Interviewer: The target is a DNA-binding protein from Pseudomonadota, with this sequence: MSVRQKKQELLEAMHRARAMEPSSFVPNKLLDTLIQRMQLKNDAELCRVLEVQPPIISKIRHRKLNVGATILLRMHEKSNIPIRELKELTAEARTETPPPTHH

The starting design is an 80-residue minibinder: MSEAKRRAMRHAIRIAARDYGVDPDDPEHAKFFEEIEIIIADEAEERGVLSEEVMDAFDELVLDMSEHALIEYLAAKAAQ

A model of the two together, with the target as the first chain:
């Protein structure tokens, strides 16, 4: 199978998977986890460590900006938290914890 | 594609691989990594996301394609 054929099959698989993915999340869990795991004091220190401008972190915290891949990679580089875990923290909409079963 | 961009692509692929438990230095996986580097580079060029101005789009593409390729790769290995 040629590389071109393999590329086409991968793109088709990605298209199918995208149709199944949730689109909303609560980004504050991500930022709070990073602050805790990296032993930082606040968003200002997080901005310094990630080397991003404070408006970017503020917009993420207030759900005005989604976390992009470049920022996720930077978060991984500085925290050593796996990318999949970071994505999970940003994609909380799919992770609505099942309500406790009433006994 | 510039050498700097190719290094950034490889870096992101390796991060994704480790995240999925696939050792990027294991010879067993060498053909897989060689092929997805070619596939991702070709798609990035085709989409026109190689300029510095669209770095977020480039990184998103590399992670997205790597992740799905790794999922399919691991599924195929589990079926052996």

Where does it sit?

Designer: Its three helices cover a mostly helical site, including target K6, K7, L10 and M14 in one stretch and target L73, H76, E77, I83 and R84 in another. Every structure and binding effect here is computed, not measured. Each variant is compared with the incumbent, the best design so far.

Interviewer: Binder H68, in helix 3, rests against target M14 and A17. Does H68→R loosen the hold?

Designer: Yes, the predicted hold is reduced, and no reliable pose emerges. A long, charged arginine may suit that nonpolar patch less than a compact ring does.

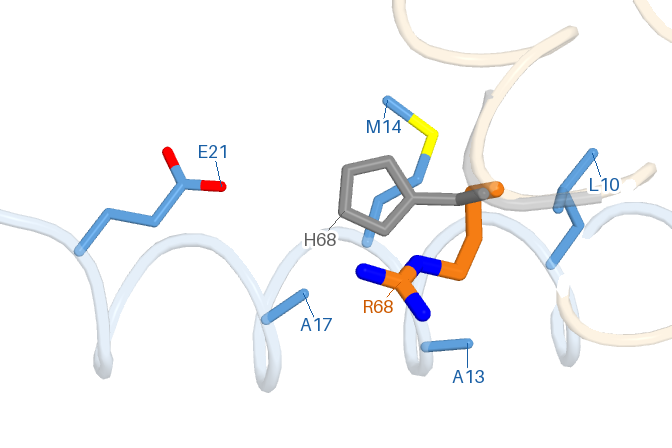
H68→R near target M14 and A17, with the old side chain gray, the new one orange and target residues blue. Dashes in these pictures mark polar contacts in a single prediction; the description keeps to bonds found in a majority of the models.

Interviewer: Binder K31, in helix 2, has no lasting target contact. Before I order K31→M, does it hurt binding?

Designer: Yes, predicted binding suffers. The variant's placement is uncertain, and the contacts don't explain the loss.

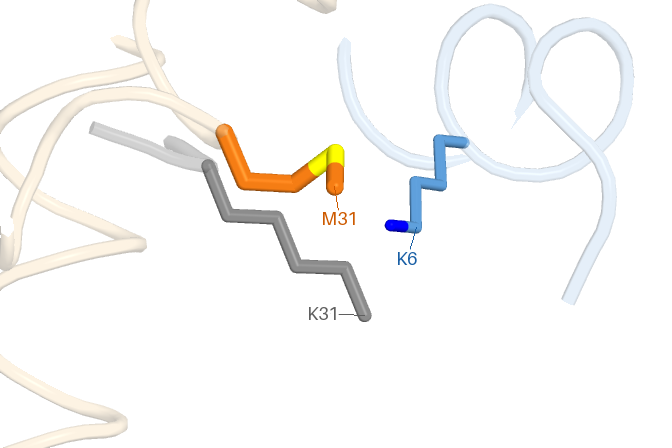
K31→M beside target K6.

Interviewer: Binder Y73, in helix 3, also lacks a steady partner. Would Y73→F raise or lower binding?

Designer: Lower it, most likely, with no dependable pose predicted. Only a hydroxyl is removed, and no target contact accounts for its importance.

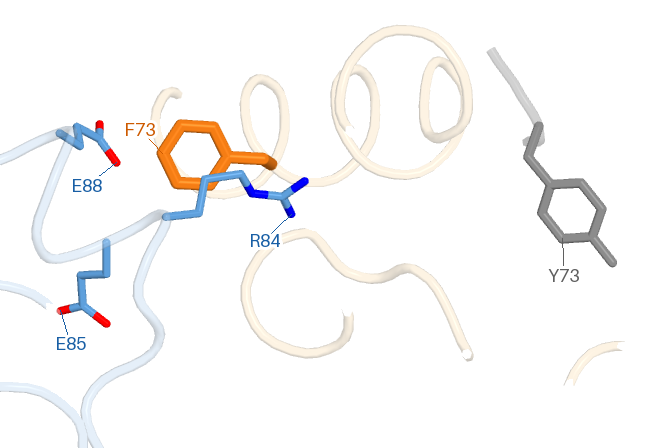
Y73→F, overlaid on the earlier pose, near target R84, E85 and E88.

Interviewer: Binder A12, in helix 1, touches target L73. Does A12→I give the target a stronger partner?

Designer: Yes, a far stronger predicted partner, which becomes the incumbent. Isoleucine meets the same leucine and probably fills the space beside it better. Elsewhere, binder D56 gains a hydrogen bond to target T70, and binder L63 reaches target I83.

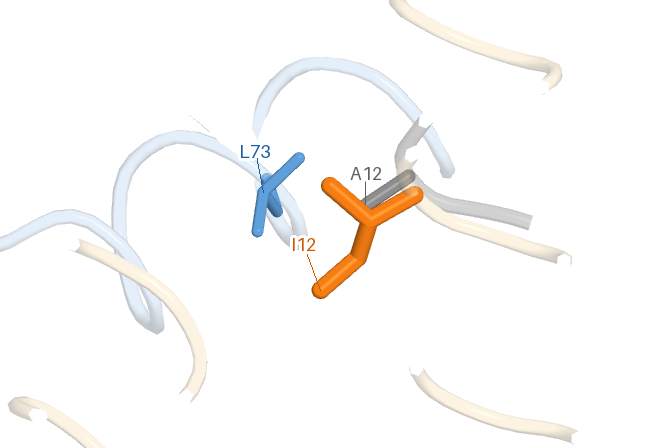
A12→I beside target L73.

Interviewer: In this incumbent, binder D64 in helix 3 touches target M14 and forms a salt bridge with target R18. D64→T: good idea or bad?

Designer: Bad; computed binding drops sharply, leaving no trustworthy pose. Threonine is neutral, so losing the charge pair is a plausible cause.

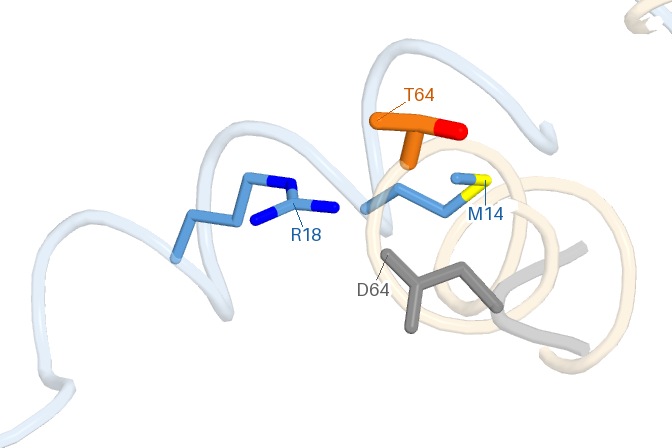
D64→T, overlaid on the earlier pose, with target M14 and R18.

Interviewer: Binder D26 lies in a loop, without steady target contact. Is D26→N favourable or unfavourable?

Designer: Strongly unfavourable in the prediction, with no clear placement. The interface offers no explanation, though the charge might support the binder's own loop.

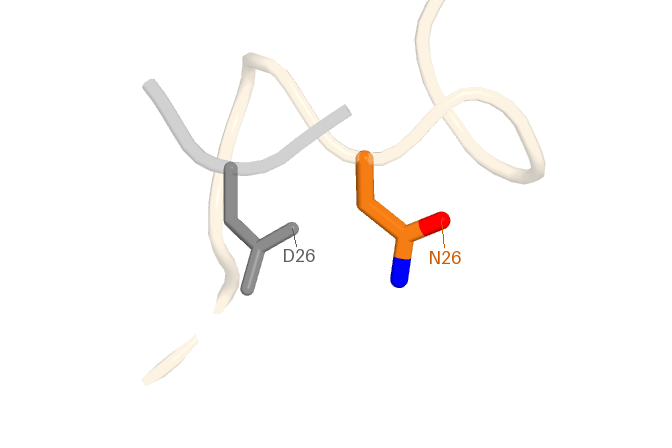
D26→N, overlaid on the earlier pose, with no target residue close enough to draw.

Interviewer: Binder D19, in helix 1, lies against target P82, I83 and R84, hydrogen-bonds to the backbone of the last two, and pairs with the arginine's charge. Does D19→I weaken the hold?

Designer: Yes, the modelled hold is much weaker, and the pose is uncertain. An isoleucine side chain supplies neither hydrogen bonds nor charge, which probably removes an anchor.

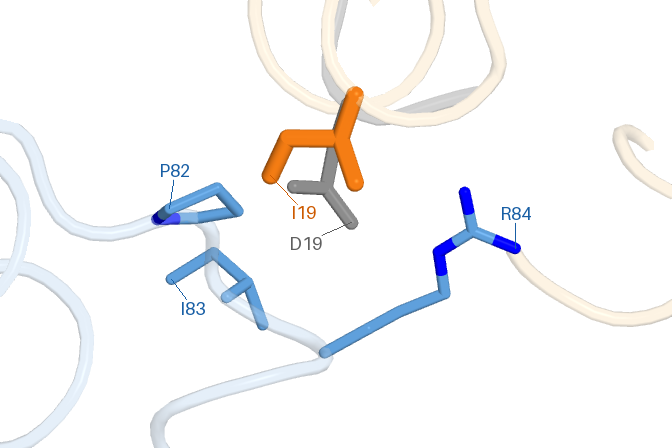
D19→I, overlaid on the earlier pose, with target P82, I83 and R84.

Interviewer: Binder A8, in helix 1, makes no consistent target contact. Before A8→R goes on the order sheet, does it hurt?

Designer: No, it is predicted to help, and it joins I12 in the incumbent. Arginine forms a salt bridge with target E77, apparently reaching a charge that alanine cannot use.

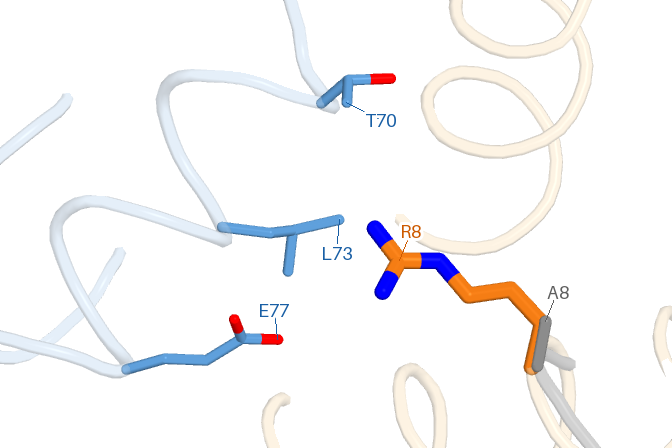
A8→R with target T70, L73 and E77.

Interviewer: Binder E35, in helix 2, lies along target K6 and forms a salt bridge with it. Should E35→M raise or lower binding?

Designer: It is expected to lower it. Methionine finds no stable contact, suggesting that charge is what keeps this position against the lysine.

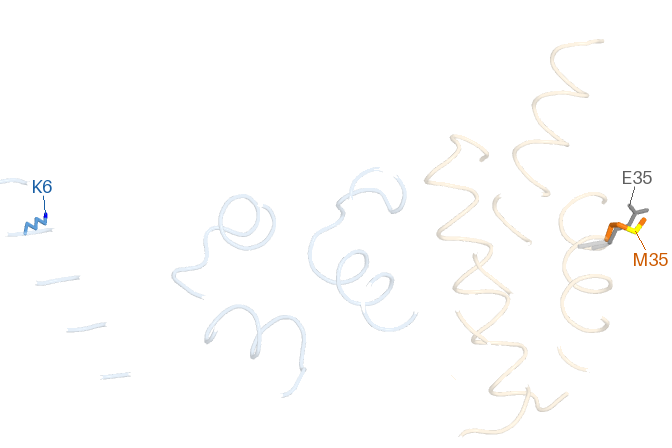
E35→M beside target K6.

Interviewer: With R8 in place, binder D64 still pairs with target R18. Does D64→T make a stronger partner on this background?

Designer: No, a far weaker one by prediction, again without a reliable pose. The added salt bridge in helix 1 apparently cannot compensate for losing this aspartate.

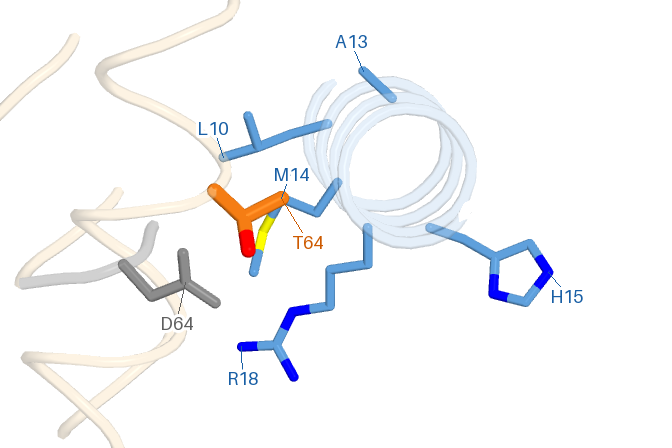
D64→T, overlaid on the earlier pose, near target M14, H15 and R18.

Interviewer: Binder D42, in helix 2, forms a salt bridge with target K7. D42→S: good idea or bad?

Designer: Neither, really. Predicted binding holds steady, and the incumbent keeps D42. Serine touches that lysine and hydrogen-bonds to it, while binder E43 and E46 may provide enough negative charge.

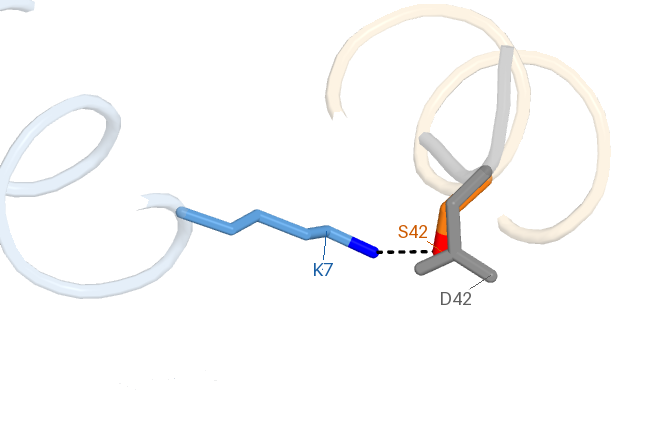
D42→S beside target K7.

Interviewer: Binder D56, in helix 3, touches target G68 and hydrogen-bonds to the backbone of target A69 and T70, plus the threonine's side chain. State whether D56→A is favourable.

Designer: Very unfavourable, as modelled, with no convincing pose. Aspartate probably caps the start of that target helix, where backbone amides need partners, and alanine cannot do so.

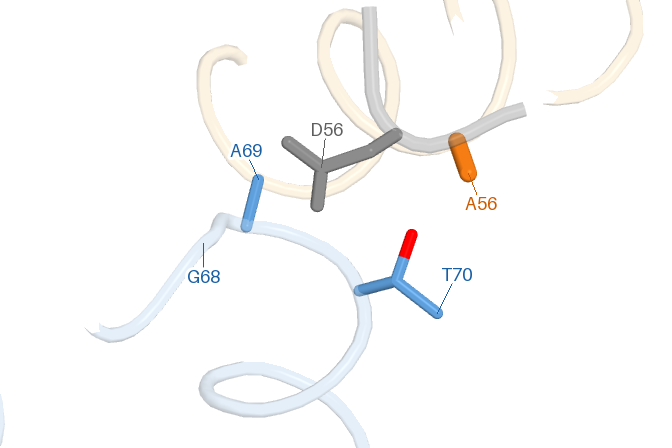
D56→A, overlaid on the earlier pose, with target G68, A69 and T70.

Interviewer: Binder E72, in helix 3, only grazes target A13. Does E72→M reduce the hold?

Designer: No, the predicted hold becomes firmer, and M72 is carried forward with R8 and I12. Methionine settles against target E9 and L10, while binder E35 gains contact with target V3. Added nonpolar contact and the removal of a negative charge near target E9 may both help.

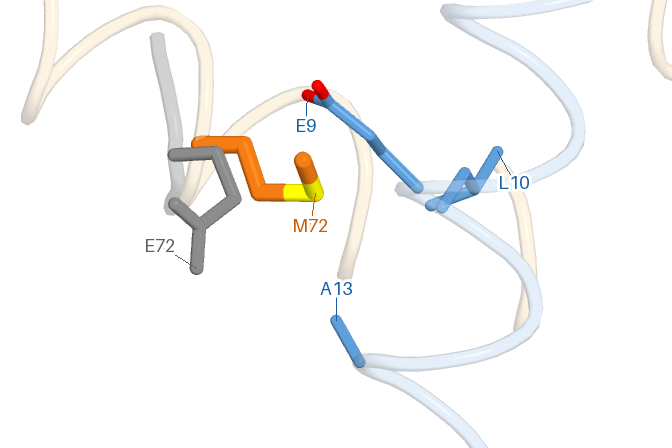
E72→M with target E9, L10 and A13.

Interviewer: Binder I15, in helix 1, nestles among target L73, H76 and I83. Would I15→T raise or lower binding?

Designer: Lower it greatly, by prediction. Threonine keeps only target H76. Binder D19 also loses its packing and salt bridge with target R84, and binder D56 its bond to the backbone of target A69. A smaller, polar side chain seems to unsettle the wider interface.

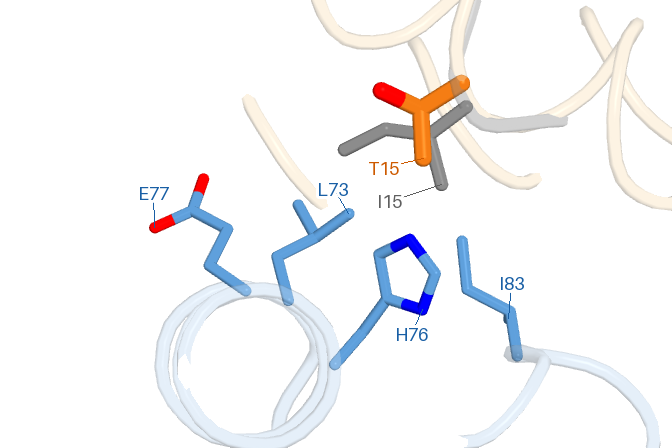
I15→T with target L73, H76, E77 and I83.

Interviewer: Does I15→A, replacing the same isoleucine among those three target residues, make a stronger partner?

Designer: No, the computed partner is far weaker. Alanine merely brushes target I83, so being nonpolar seems insufficient without the bulk.

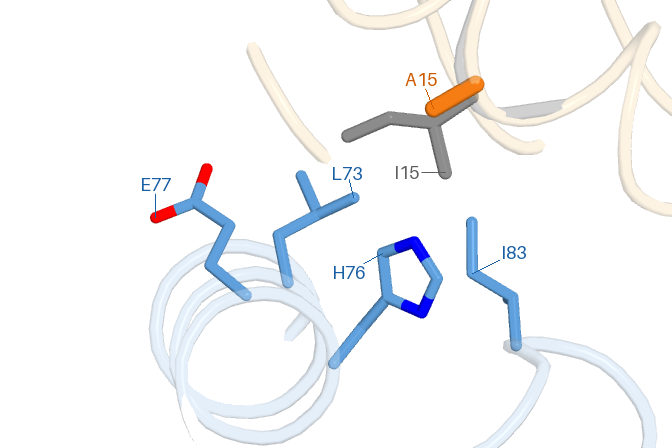
I15→A with target L73, H76, E77 and I83.

Interviewer: Binder M72 rests on target E9 and L10. M72→L: good idea or bad?

Designer: Neither; expected binding is about the same, so M72 stays. Leucine contacts target L10 and A13, suggesting that either hydrophobic side chain can cover this patch.

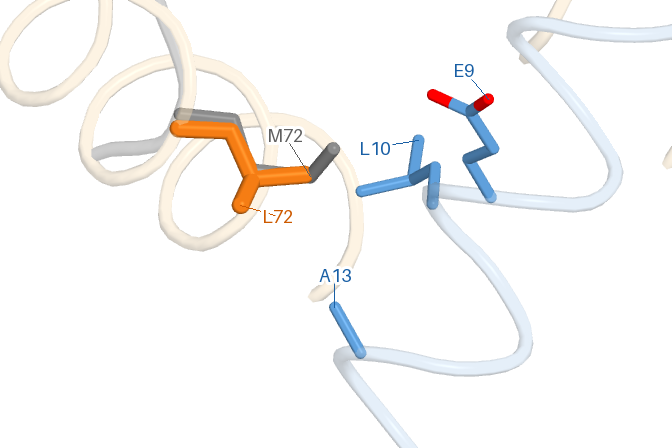
M72→L with target E9, L10 and A13.

Interviewer: Back at binder I15, against target L73, H76 and I83, is I15→Y favourable or unfavourable?

Designer: Strongly unfavourable in the model. Tyrosine touches target H76 and E77 and hydrogen-bonds to the glutamate, but binder H11 loses its own bond there. Position 15 also gives up target L73 and I83, so nonpolar fit probably matters more than size alone.

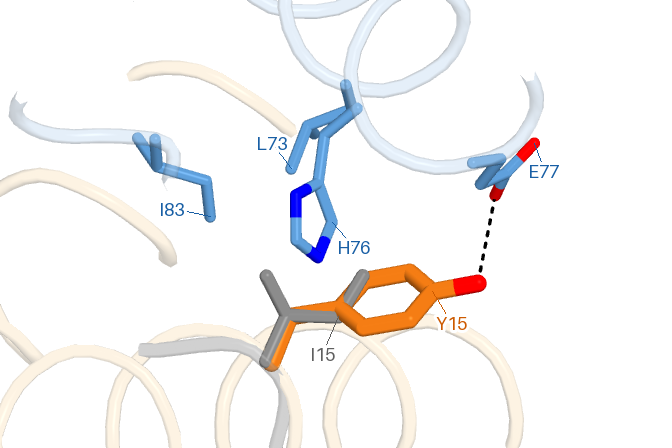
I15→Y with target L73, H76, E77 and I83.

Interviewer: Binder D59, in helix 3, contacts target A69, T70 and L73, hydrogen-bonding to the threonine. Does D59→L loosen the hold?

Designer: Yes, the predicted hold is greatly reduced. Leucine touches only target T70, without the hydrogen bond. Binder I15 loses target L73, and binder D19 loses its salt bridge and a backbone hydrogen bond with target R84. The aspartate may help align the whole binder.

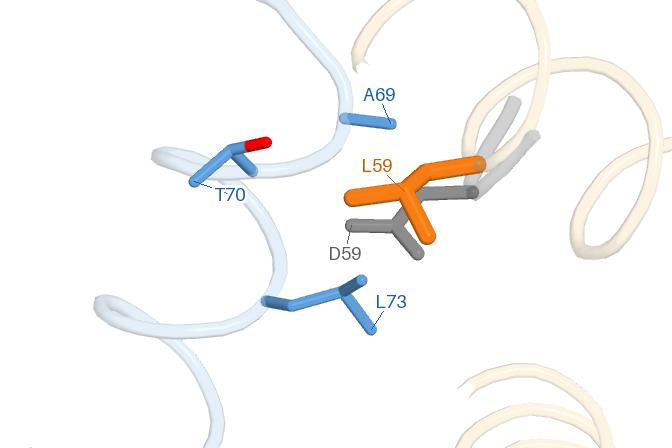
D59→L with target A69, T70 and L73.

Interviewer: Which design ranks best overall?

Designer: The one carrying A8→R, A12→I and E72→M. Its predicted binding is far better than the start's, and its interface is modelled with confidence. Its sequence is: MSEAKRRRMRHIIRIAARDYGVDPDDPEHAKFFEEIEIIIADEAEERGVLSEEVMDAFDELVLDMSEHALIMYLAAKAAQ

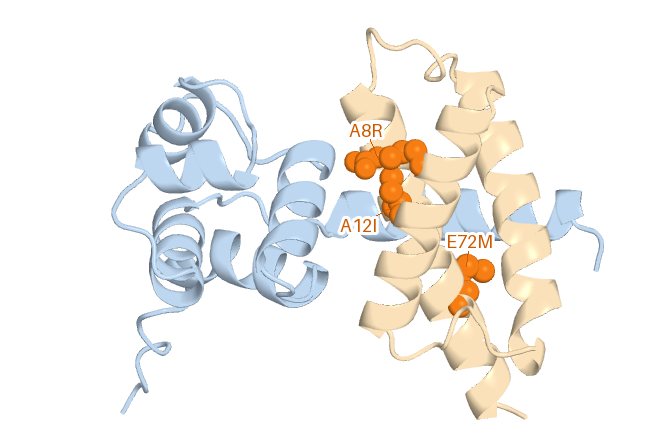
The whole final complex, with the target pale blue, the binder pale orange and side chains that differ from the start as orange spheres.

Interviewer: What does this target want from a binder?

Designer: The predictions favour well-fitted hydrophobic side chains: isoleucine at binder position 12 against target L73, isoleucine at 15 among target L73, H76 and I83, and methionine or leucine at 72 over target L10.

Around these, they favour matched polar groups. Binder D19 and D56 engage the target's backbone, binder D59 bonds to target T70, and binder D64 sits by target M14 and R18, although its salt bridge is absent from the final model. Binder R8 and E35 complement target E77 and K6, while binder position 42 accepts aspartate or serine.

They argue against threonine, alanine or tyrosine at binder position 15, arginine in place of H68, and trading the anchoring acids for uncharged side chains. Binder K31, D26 and Y73 also call for caution, since mutations there lower predicted binding even though none has a steady target contact.